Biochemist: A lone tryptophan stands out at this site, in a loop of a putative acyl carrier protein from Terriglobia. The target sequence is: MNTVNQEHILTDVLNLLKDLSRDWEYSGEITPDTLIFADLGFESIDAVILASFVQKHYGRPFPFPQLLAEIGQRDTKDLRISELVGFIHQHLNGAAAAGAHS

The binder is an antibody Fv, numbered sequentially along each chain, and it starts as: VH: EVKLLESGGGLVKPGGSLKLSCTASGIAFSRSSMSWVRQIPEKRLEWVASINRKGKIKYPDSVAGRFTISRDNVRNILYLQMSSLRSEDTALYYCARGRYFHYWGQGTLVTVSS VL: DIVMTQAAFSNPVTLGTSASISCRSTKSIVTKNGMTNLYWYLQKPGQSPQLLIYQLKYRFSGVPNRFSSSGSGTDFTLRISRVEAEDVGVYYCAQSVNGLRTFGGGTKLEIK

Here is the predicted structure of the unmutated complex.
């Protein structure tokens, strides 16, 4: 079973988010605790890019619409980078577990 | 339904000043970056100022030191204070919302003429 | 500064056929992650500009899939399949490397 660990996923996500953030010269450190919407100023239009990158990079679909719906029900309607990494990791590992049916 | 509405344009002499406003509907104003883009009649678009949600500001060299962008997140108003105006500043001035300029107002005309 | 260059007019097209609009940058606008800071806007007669495409290939909400965009680091093409009368207007490309936006001069779509 070829699992991708969270450290590798974190590196990939941080690099993408840094590239997107540089249009605004974001000067703060980007860490696993950084909030995607409040700290980086991302909007839902950026989620399309993020979803496309993740799905192309890992070669499979991810339920990003369901993630956005879950975020909308939170007290703080935001997402930490660490939570995004966990979401990706869970669906890579969950799909690997489901692949036992093949 | 009008989402972005620019105002404050008009005729001004070279060396003069004007302050443009852009009123925005909706609470999402405070969560978006905002920009001013101008269009010389029948010609190109030129970006002139941006301000993000946190008040970080960026200008091209063509207007740096002469134009000041600001925002009032309580009243949902974007401003452009223009000073030391030149004839080449004559243009239709749009406000634009979002980092990709995904929403635009209808523009306000600034004419700089002696 | 990165200069974006477009021809002032497209080749005239017949309604229902394809059109292509070219844009060239003086420097690469591709990030290290392969993202391309290219945007397309349409300004219809008497209207404000509207976003069509962002980050090279992503269609903005409400933009028909007959609009597509492709390119390499300095050469870009907007393609419109099945051109309709409502597609008439001026098409602008733009770049946003380091938050410094520059626009092309615009290409007017002509219909025979």
């Amino acid at each position: 079973m070829n699992t991708v660990n969270q450290e590798h996923i974190l590196t990939d996500v941080l690099n993408l988010l840094k590239d997107l953030s540089r249009d605004w010269e974001y000067s703060g450190e980007i860490t696993p605790d950084t909030l995607i919407f409040a700290d980086l100023g991302f909007e839902s239009i950026d989620a399309v890019i993020l979803a496309s990158f993740v799905q192309k990079h890992y070669g499979r679909p991810f339920p990003f619409p369901q993630l956005l719906a879950e975020i909308g029900q939170r007290d703080t309607k935001d997402l930490r980078i660490s939570e995004l990494v966990g979401f990706i990791h869970q669906h890579l590992n969950g799909a690997a577990a489901a692949g036992a049916h093949s | 339904e009008v989402k972005l509405l620019e105002s404050g344009g008009g005729l001004v002499k070279p060396g003069g000043s004007l302050k443009l406003s852009c009123t925005a509907s909706g609470i999402a104003f405070s969560r978006s970056s905002m920009s001013w883009v101008r269009q010389i009649p029948e010609k190109r678009l030129e970006w002139v100022a941006s301000i993000n949600r946190k008040g970080k500001i960026k200008y091209p060299d063509s207007v740096a030191g002469r134009f000041t962008i600001s925002r009032d997140n309580v009243r949902n108003i974007l401003y452009l204070q223009m000073s030391s105006l030149r004839s080449e500043d004559t243009a239709l001035y749009y406000c634009a919302r979002g980092r990709y300029f995904h929403y635009w107002g209808q523009g306000t005309l600034v004419t700089v003429s002696s | 500064d990165i200069v974006m260059t477009q021809a002032a007019f497209s080749n005239p097209v017949t309604l229902g056929t394809s059109a292509s609009i070219s844009c060239r940058s003086t420097k690469s606008i591709v990030t290290k992650n392969g993202m391309t800071n290219l945007y397309w806007y349409l300004q219809k007669p008497g209207q404000s500009p509207q976003l069509l495409i962002y980050q090279l290939k992503y269609r903005f909400s409400g933009v028909p899939n007959r609009f597509s965009s492709s390119g390499s680091g300095t050469d870009f093409t907007l393609r419109i399949s099945r051109v309709e009368a409502e597609d008439v207007g001026v098409y602008y490309c733009a770049q946003s490397v380091n938050g410094l936006r520059t626009f092309g001069g615009g290409t007017k779509l002509e219909i025979k």

Structural biologist: That is target Trp24, and the site also includes acidic residues and hydrophobic helix surfaces. All structures and binding changes here are computed, not measured. I label binder residues heavy or light, and the rest are the target's.

Biochemist: What do heavy Y100H and H102E, both in CDR-H3, do to binding?

Structural biologist: They weaken predicted binding. Heavy Tyr100 lies against Ile45 and hydrogen-bonds to Asp46, while histidine keeps only the Ile45 contact. Heavy Glu102 replaces a hydrogen bond to Glu43 with a nearby like charge. Either could contribute, and the start remains the working design.

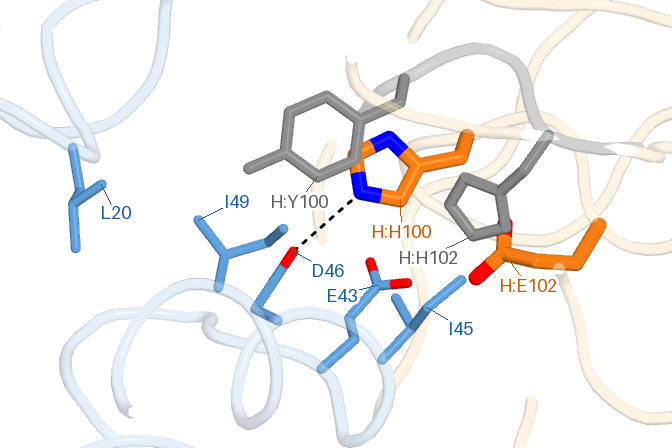
Heavy Y100H and H102E near target Glu43, Ile45 and Asp46, with old side chains gray, new ones orange and target residues blue. The close-ups each come from a single predicted structure, whose polar contacts are dashed; the discussion ignores those that don't recur across predictions.

Biochemist: How do heavy H102R and light G99E look?

Structural biologist: Very poor; predicted binding deteriorates sharply. Heavy His102 contacts Glu43 and Ile45, and light Gly99 grazes Arg22. The new charges look complementary, but the mutant has no reliable pose to explain the loss.

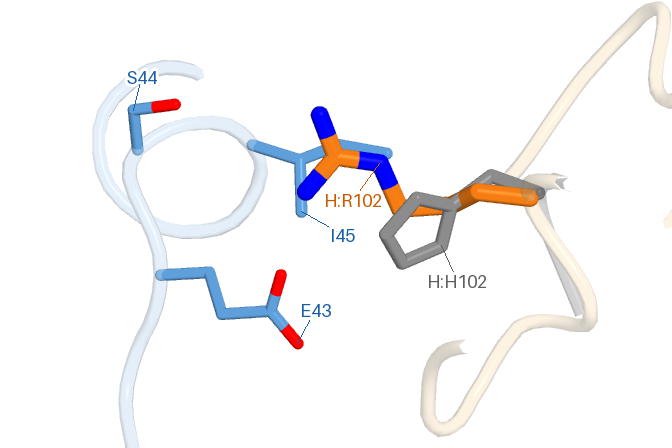
Heavy H102R, laid onto the earlier design's pose, near target Glu43 and Ile45.

Biochemist: Would heavy S50T with R99N make the binder better?

Structural biologist: Probably not; it looks far worse, and its placement is uncertain. Heavy Ser50 rests against Trp24. Heavy Arg99 hydrogen-bonds to the backbone of Leu20, Leu40 and Gly41 and forms a salt bridge with Asp46. Short, neutral asparagine could hardly do all that, though this edit is not isolated.

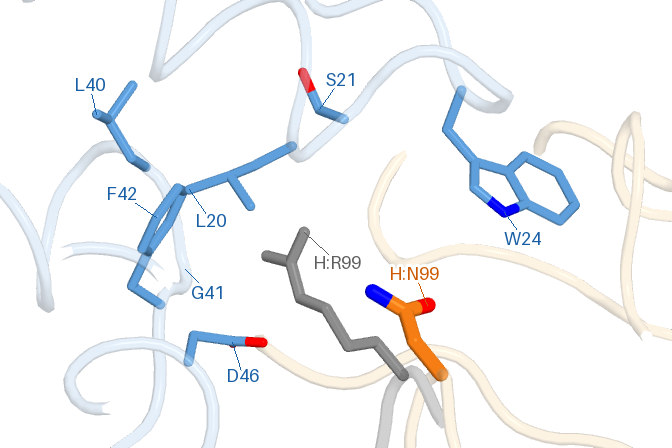
Heavy R99N among target Leu20, Leu40, Gly41 and Asp46.

Biochemist: Will the target be bound less tightly after heavy K58L?

Structural biologist: No, about equally tightly, by prediction. Leucine meets Trp24 where this CDR-H2 lysine has no steady contact, but that apparently adds little. The working design stands.

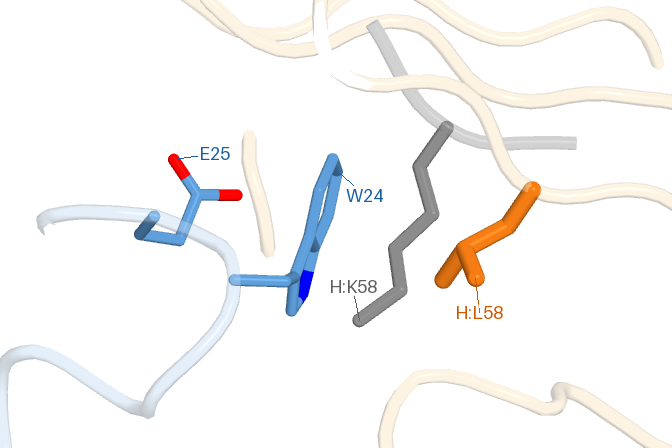
Heavy K58L beside target Trp24 and Glu25.

Biochemist: Explain briefly how light N37W and Y58M change binding.

Structural biologist: They boost predicted binding and enter the working design. In CDR-L1, light Trp37 reaches Leu20, whereas asparagine has no steady partner. In CDR-L2, light Met58 keeps Ile49 but gives up tyrosine's contacts with Val48 and Ser52. Light Asn33 and Gln55 also pick up Leu16 and Phe53. Better hydrophobic coverage may be the reason, but the edits share the credit.

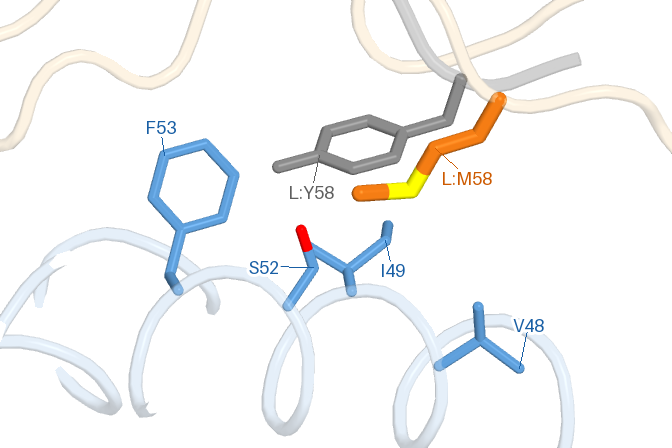
Light Y58M near target Val48, Ile49, Ser52 and Phe53.

Biochemist: What does heavy K56Y do?

Structural biologist: Nothing notable; predicted binding holds steady. A salt bridge with Glu25 gives way to ring packing against Trp24 and Glu25, seemingly an even trade. Lysine stays.

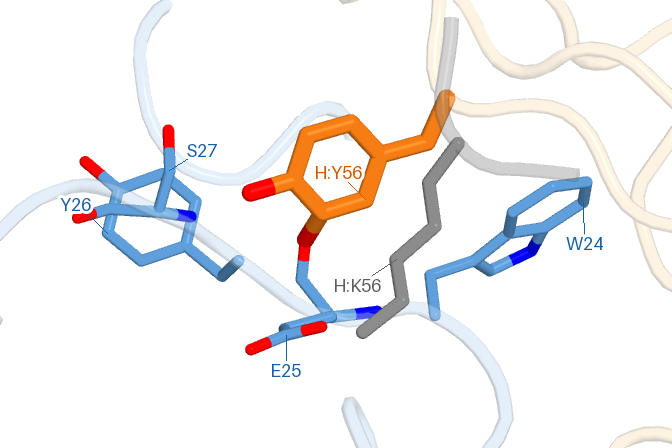
Heavy K56Y beside target Trp24 and Glu25.

Biochemist: How do heavy R31K and Y100K look?

Structural biologist: Poor; modelled binding deteriorates. Heavy Lys31 loses arginine's hydrogen bond to the target's Phe37 backbone. Heavy Lys100 forms salt bridges with Asp23 and Asp46 but loses tyrosine's contact with Ile49. New charge pairs evidently do not guarantee a gain.

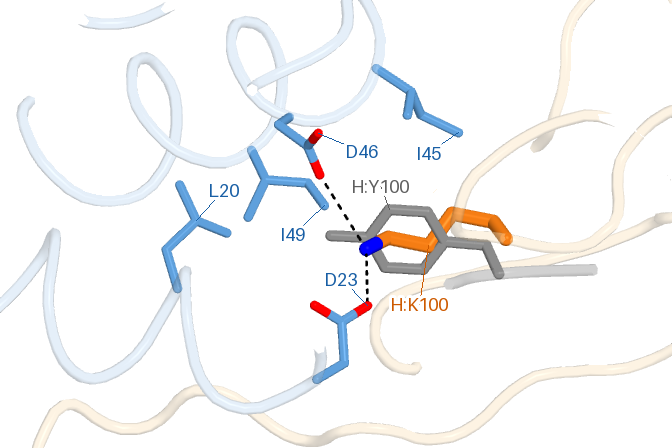
Heavy Y100K near target Asp23, Ile45, Asp46 and Ile49.

Biochemist: Would heavy K56Y with light W37R make the binder better?

Structural biologist: Probably not; it looks far worse. Heavy Tyr56 now contacts Ser27 instead of Glu25, and light Arg37 swaps packing on Leu20 for a hydrogen bond to the Asp19 backbone. Since heavy K56Y alone is neutral, I suspect the cost lies in putting a charge where tryptophan covers a leucine.

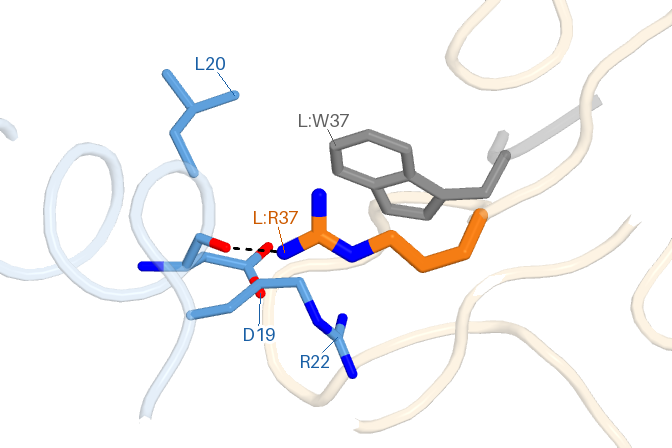
Light W37R near target Asp19, Leu20 and Arg22.

Biochemist: Will the target be bound less tightly after heavy Y100M and light G99A?

Structural biologist: No, about equally tightly in the prediction. Heavy Met100 keeps Ile45 and Ile49 but loses the Asp46 hydrogen bond, while light Ala99 turns a glancing touch on Asp23 into packing. That bond seems dispensable here, or compensated. Neither edit is kept.

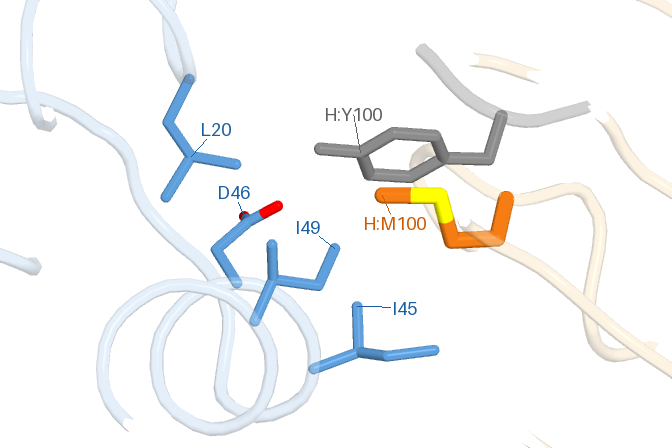
Heavy Y100M near target Ile45, Asp46 and Ile49.

Biochemist: Explain how light T31D and V97A change binding.

Structural biologist: They severely erode predicted binding. Light Thr31 hydrogen-bonds to Asp19, and the backbone of light Val97 to Arg22; neither replacement holds a steady contact. Aspartate is plausibly repelled by Asp19, though the alanine may matter too.

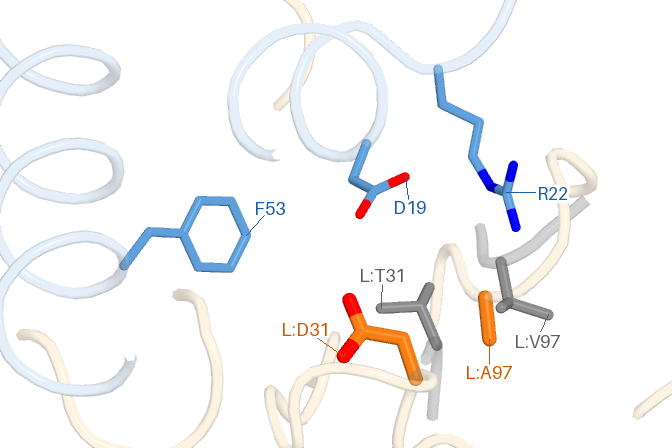
Light T31D and V97A near target Asp19 and Arg22.

Biochemist: What do heavy Y100H and light V97L do?

Structural biologist: They strengthen predicted binding, and both join the working design. Heavy His100 loses Ile49 but keeps Ile45 and, this time, the Asp46 hydrogen bond. Light Leu97, in CDR-L3, retains the backbone bond to Arg22. These contacts do not explain the gain or show which edit supplies it.

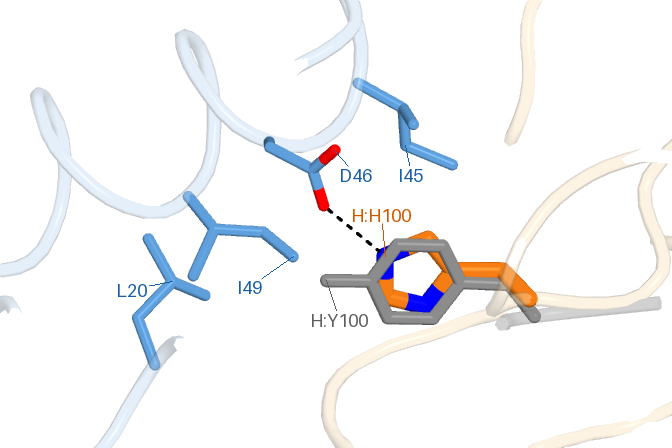
Heavy Y100H near target Ile45, Asp46 and Ile49.

Biochemist: How does heavy H102E look on its own?

Structural biologist: Promising; predicted binding improves, so it is carried forward. Heavy His102 by now only brushes Glu43 and Ile45. Glutamate sits against Ile45, and light Trp37 gains Arg22, which may outweigh the like charge near Glu43. Both edits of the first mutant are now in the working design, so their effect apparently depends on the surrounding residues.

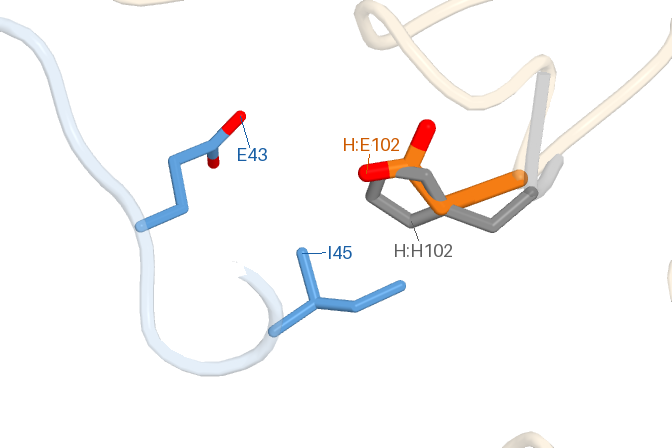
Heavy H102E beside target Glu43 and Ile45.

Biochemist: Would light N33T make the binder better?

Structural biologist: Probably not; it looks unchanged. Like asparagine, threonine touches Leu16 and hydrogen-bonds to Asp19. It adds Asn15 and a backbone bond to Asp19 without evident benefit, so asparagine stays.

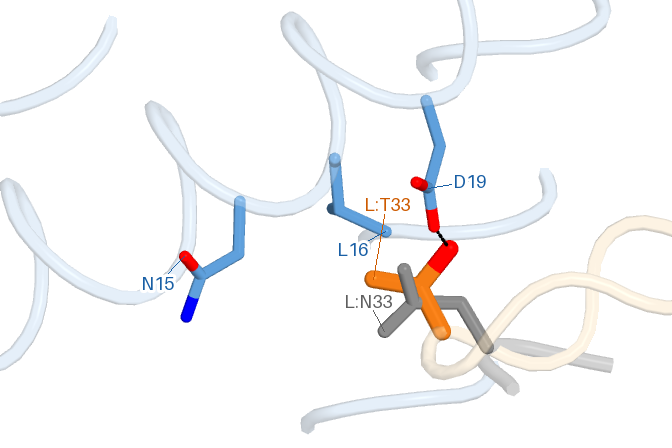
Light N33T near target Asn15, Leu16 and Asp19.

Biochemist: Will the target be bound less tightly after light R101W?

Structural biologist: No, it is expected to hold about as tightly. The arginine has no steady contact, and tryptophan only skims Arg22. Light Leu97 and Asn98 lose their bonds to Arg22 while the heavy chain gains backbone bonds, perhaps balancing out. The edit is dropped.

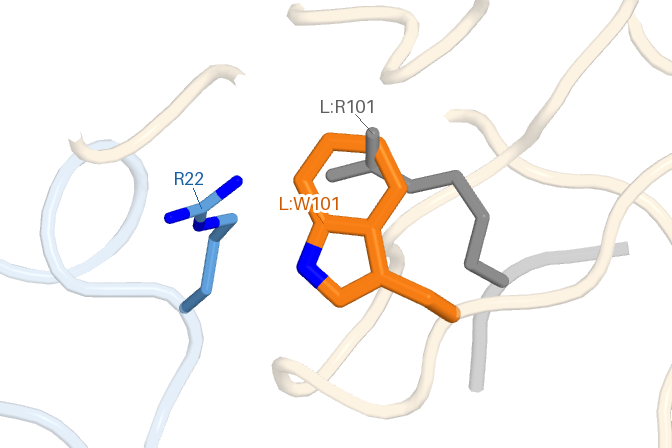
Light R101W beside target Arg22.

Biochemist: Explain how heavy S50K and light Y54W change binding.

Structural biologist: They erode predicted binding. Heavy Lys50 still meets Trp24 and adds a hydrogen bond to the Asp23 backbone. Light Trp54, in the framework, covers Ile45 and Ile49 as tyrosine does. The contacts leave the loss unexplained, though both side chains are bulkier and might crowd the interface.

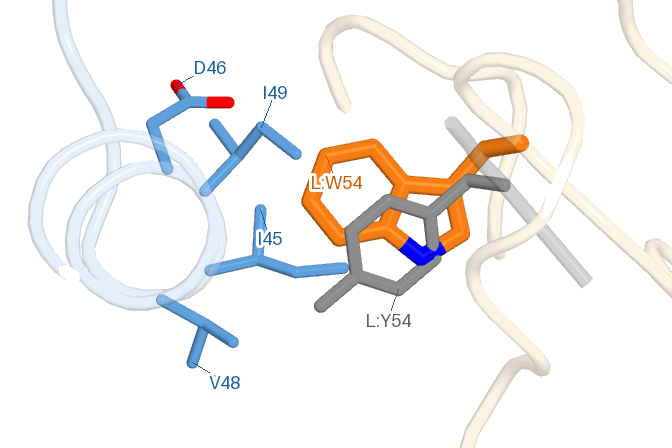
Light Y54W near target Ile45 and Ile49.

Biochemist: What do heavy K56R and light N33T do?

Structural biologist: Nothing notable; modelled binding holds steady. Heavy Arg56 stays against Trp24, with its hydrogen bond going to the backbone of Glu25 instead of Asp23. Light Thr33 behaves as it does alone. Both look like equivalent swaps, and neither is kept.

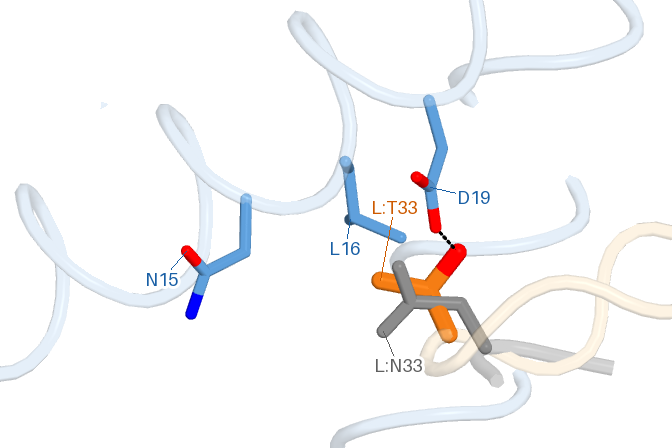
Light N33T, from the mutant with heavy K56R, near target Asn15, Leu16 and Asp19.

Biochemist: How does heavy I57T with light N33T look?

Structural biologist: Unremarkable, with predicted binding unchanged. Heavy Ile57 hardly reaches Trp24, so losing that touch presumably costs little, and light Thr33 again holds Asp19. The working design stands.

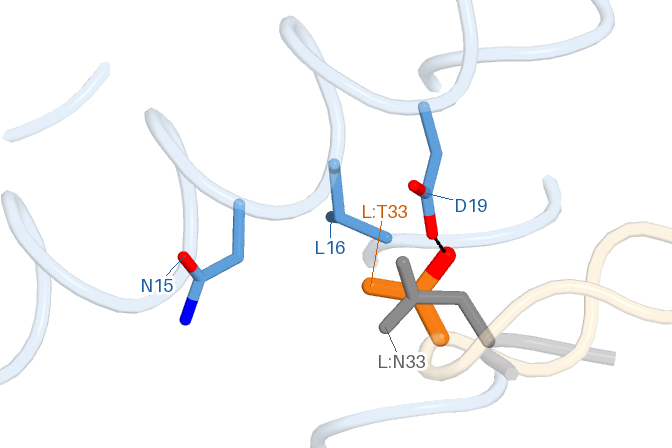
Light N33T, from the mutant with heavy I57T, near target Asn15, Leu16 and Asp19.

Biochemist: Would heavy S33A with light N33T make the binder better?

Structural biologist: Probably not; it looks unchanged. In CDR-H1, alanine gives up serine's hydrogen bond to Trp24, while light Thr33 keeps Leu16 and Asp19. That bond to Trp24 seems to matter little, but neither edit is adopted.

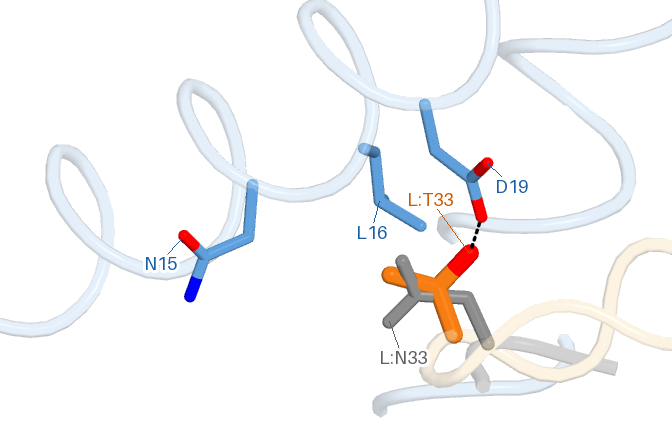
Light N33T, from the mutant with heavy S33A, near target Asn15, Leu16 and Asp19.

Biochemist: Which design is best overall?

Structural biologist: The one carrying heavy Y100H and H102E with light N37W, Y58M and V97L. Its predicted binding is far better than the start's, and its interface is modelled with confidence. The sequence is: VH: EVKLLESGGGLVKPGGSLKLSCTASGIAFSRSSMSWVRQIPEKRLEWVASINRKGKIKYPDSVAGRFTISRDNVRNILYLQMSSLRSEDTALYYCARGRHFEYWGQGTLVTVSS VL: DIVMTQAAFSNPVTLGTSASISCRSTKSIVTKNGMTWLYWYLQKPGQSPQLLIYQLKMRFSGVPNRFSSSGSGTDFTLRISRVEAEDVGVYYCAQSLNGLRTFGGGTKLEIK

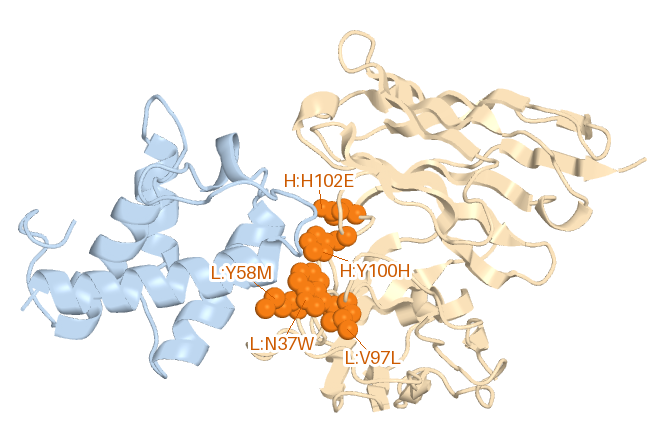
The whole final complex, with the target pale blue, the binder pale orange and side chains that differ from the start as orange spheres.

Biochemist: So what does this target want from a binder?

Structural biologist: The predictions favor hydrophobic cover on its helices: light Met35 and Trp37 on Leu20, and light Tyr54, Met58 and Phe60 across Ile45 and Ile49. They favor hydrogen-bond donors for its acids, with neutral light Thr31 and asparagine or threonine at light 33 facing Asp19, and heavy Arg99 and His100 facing Asp46. Light Leu97 and Asn98 hold Arg22, and heavy Glu102 helps in this setting despite neighboring Glu43. Heavy Ser50 and Asn52 sit against Trp24, while nearby heavy 56 to 58 tolerate change without gaining from it.

The clearest thing to avoid is arginine at light 37. Mutants that shorten heavy Arg99, put an acid at light 31, enlarge heavy 50 and light 54, or combine heavy H102R with light G99E are also disfavored, though each is seen only as a pair of edits. Extra contacts or matching charges alone do not reliably improve predicted binding.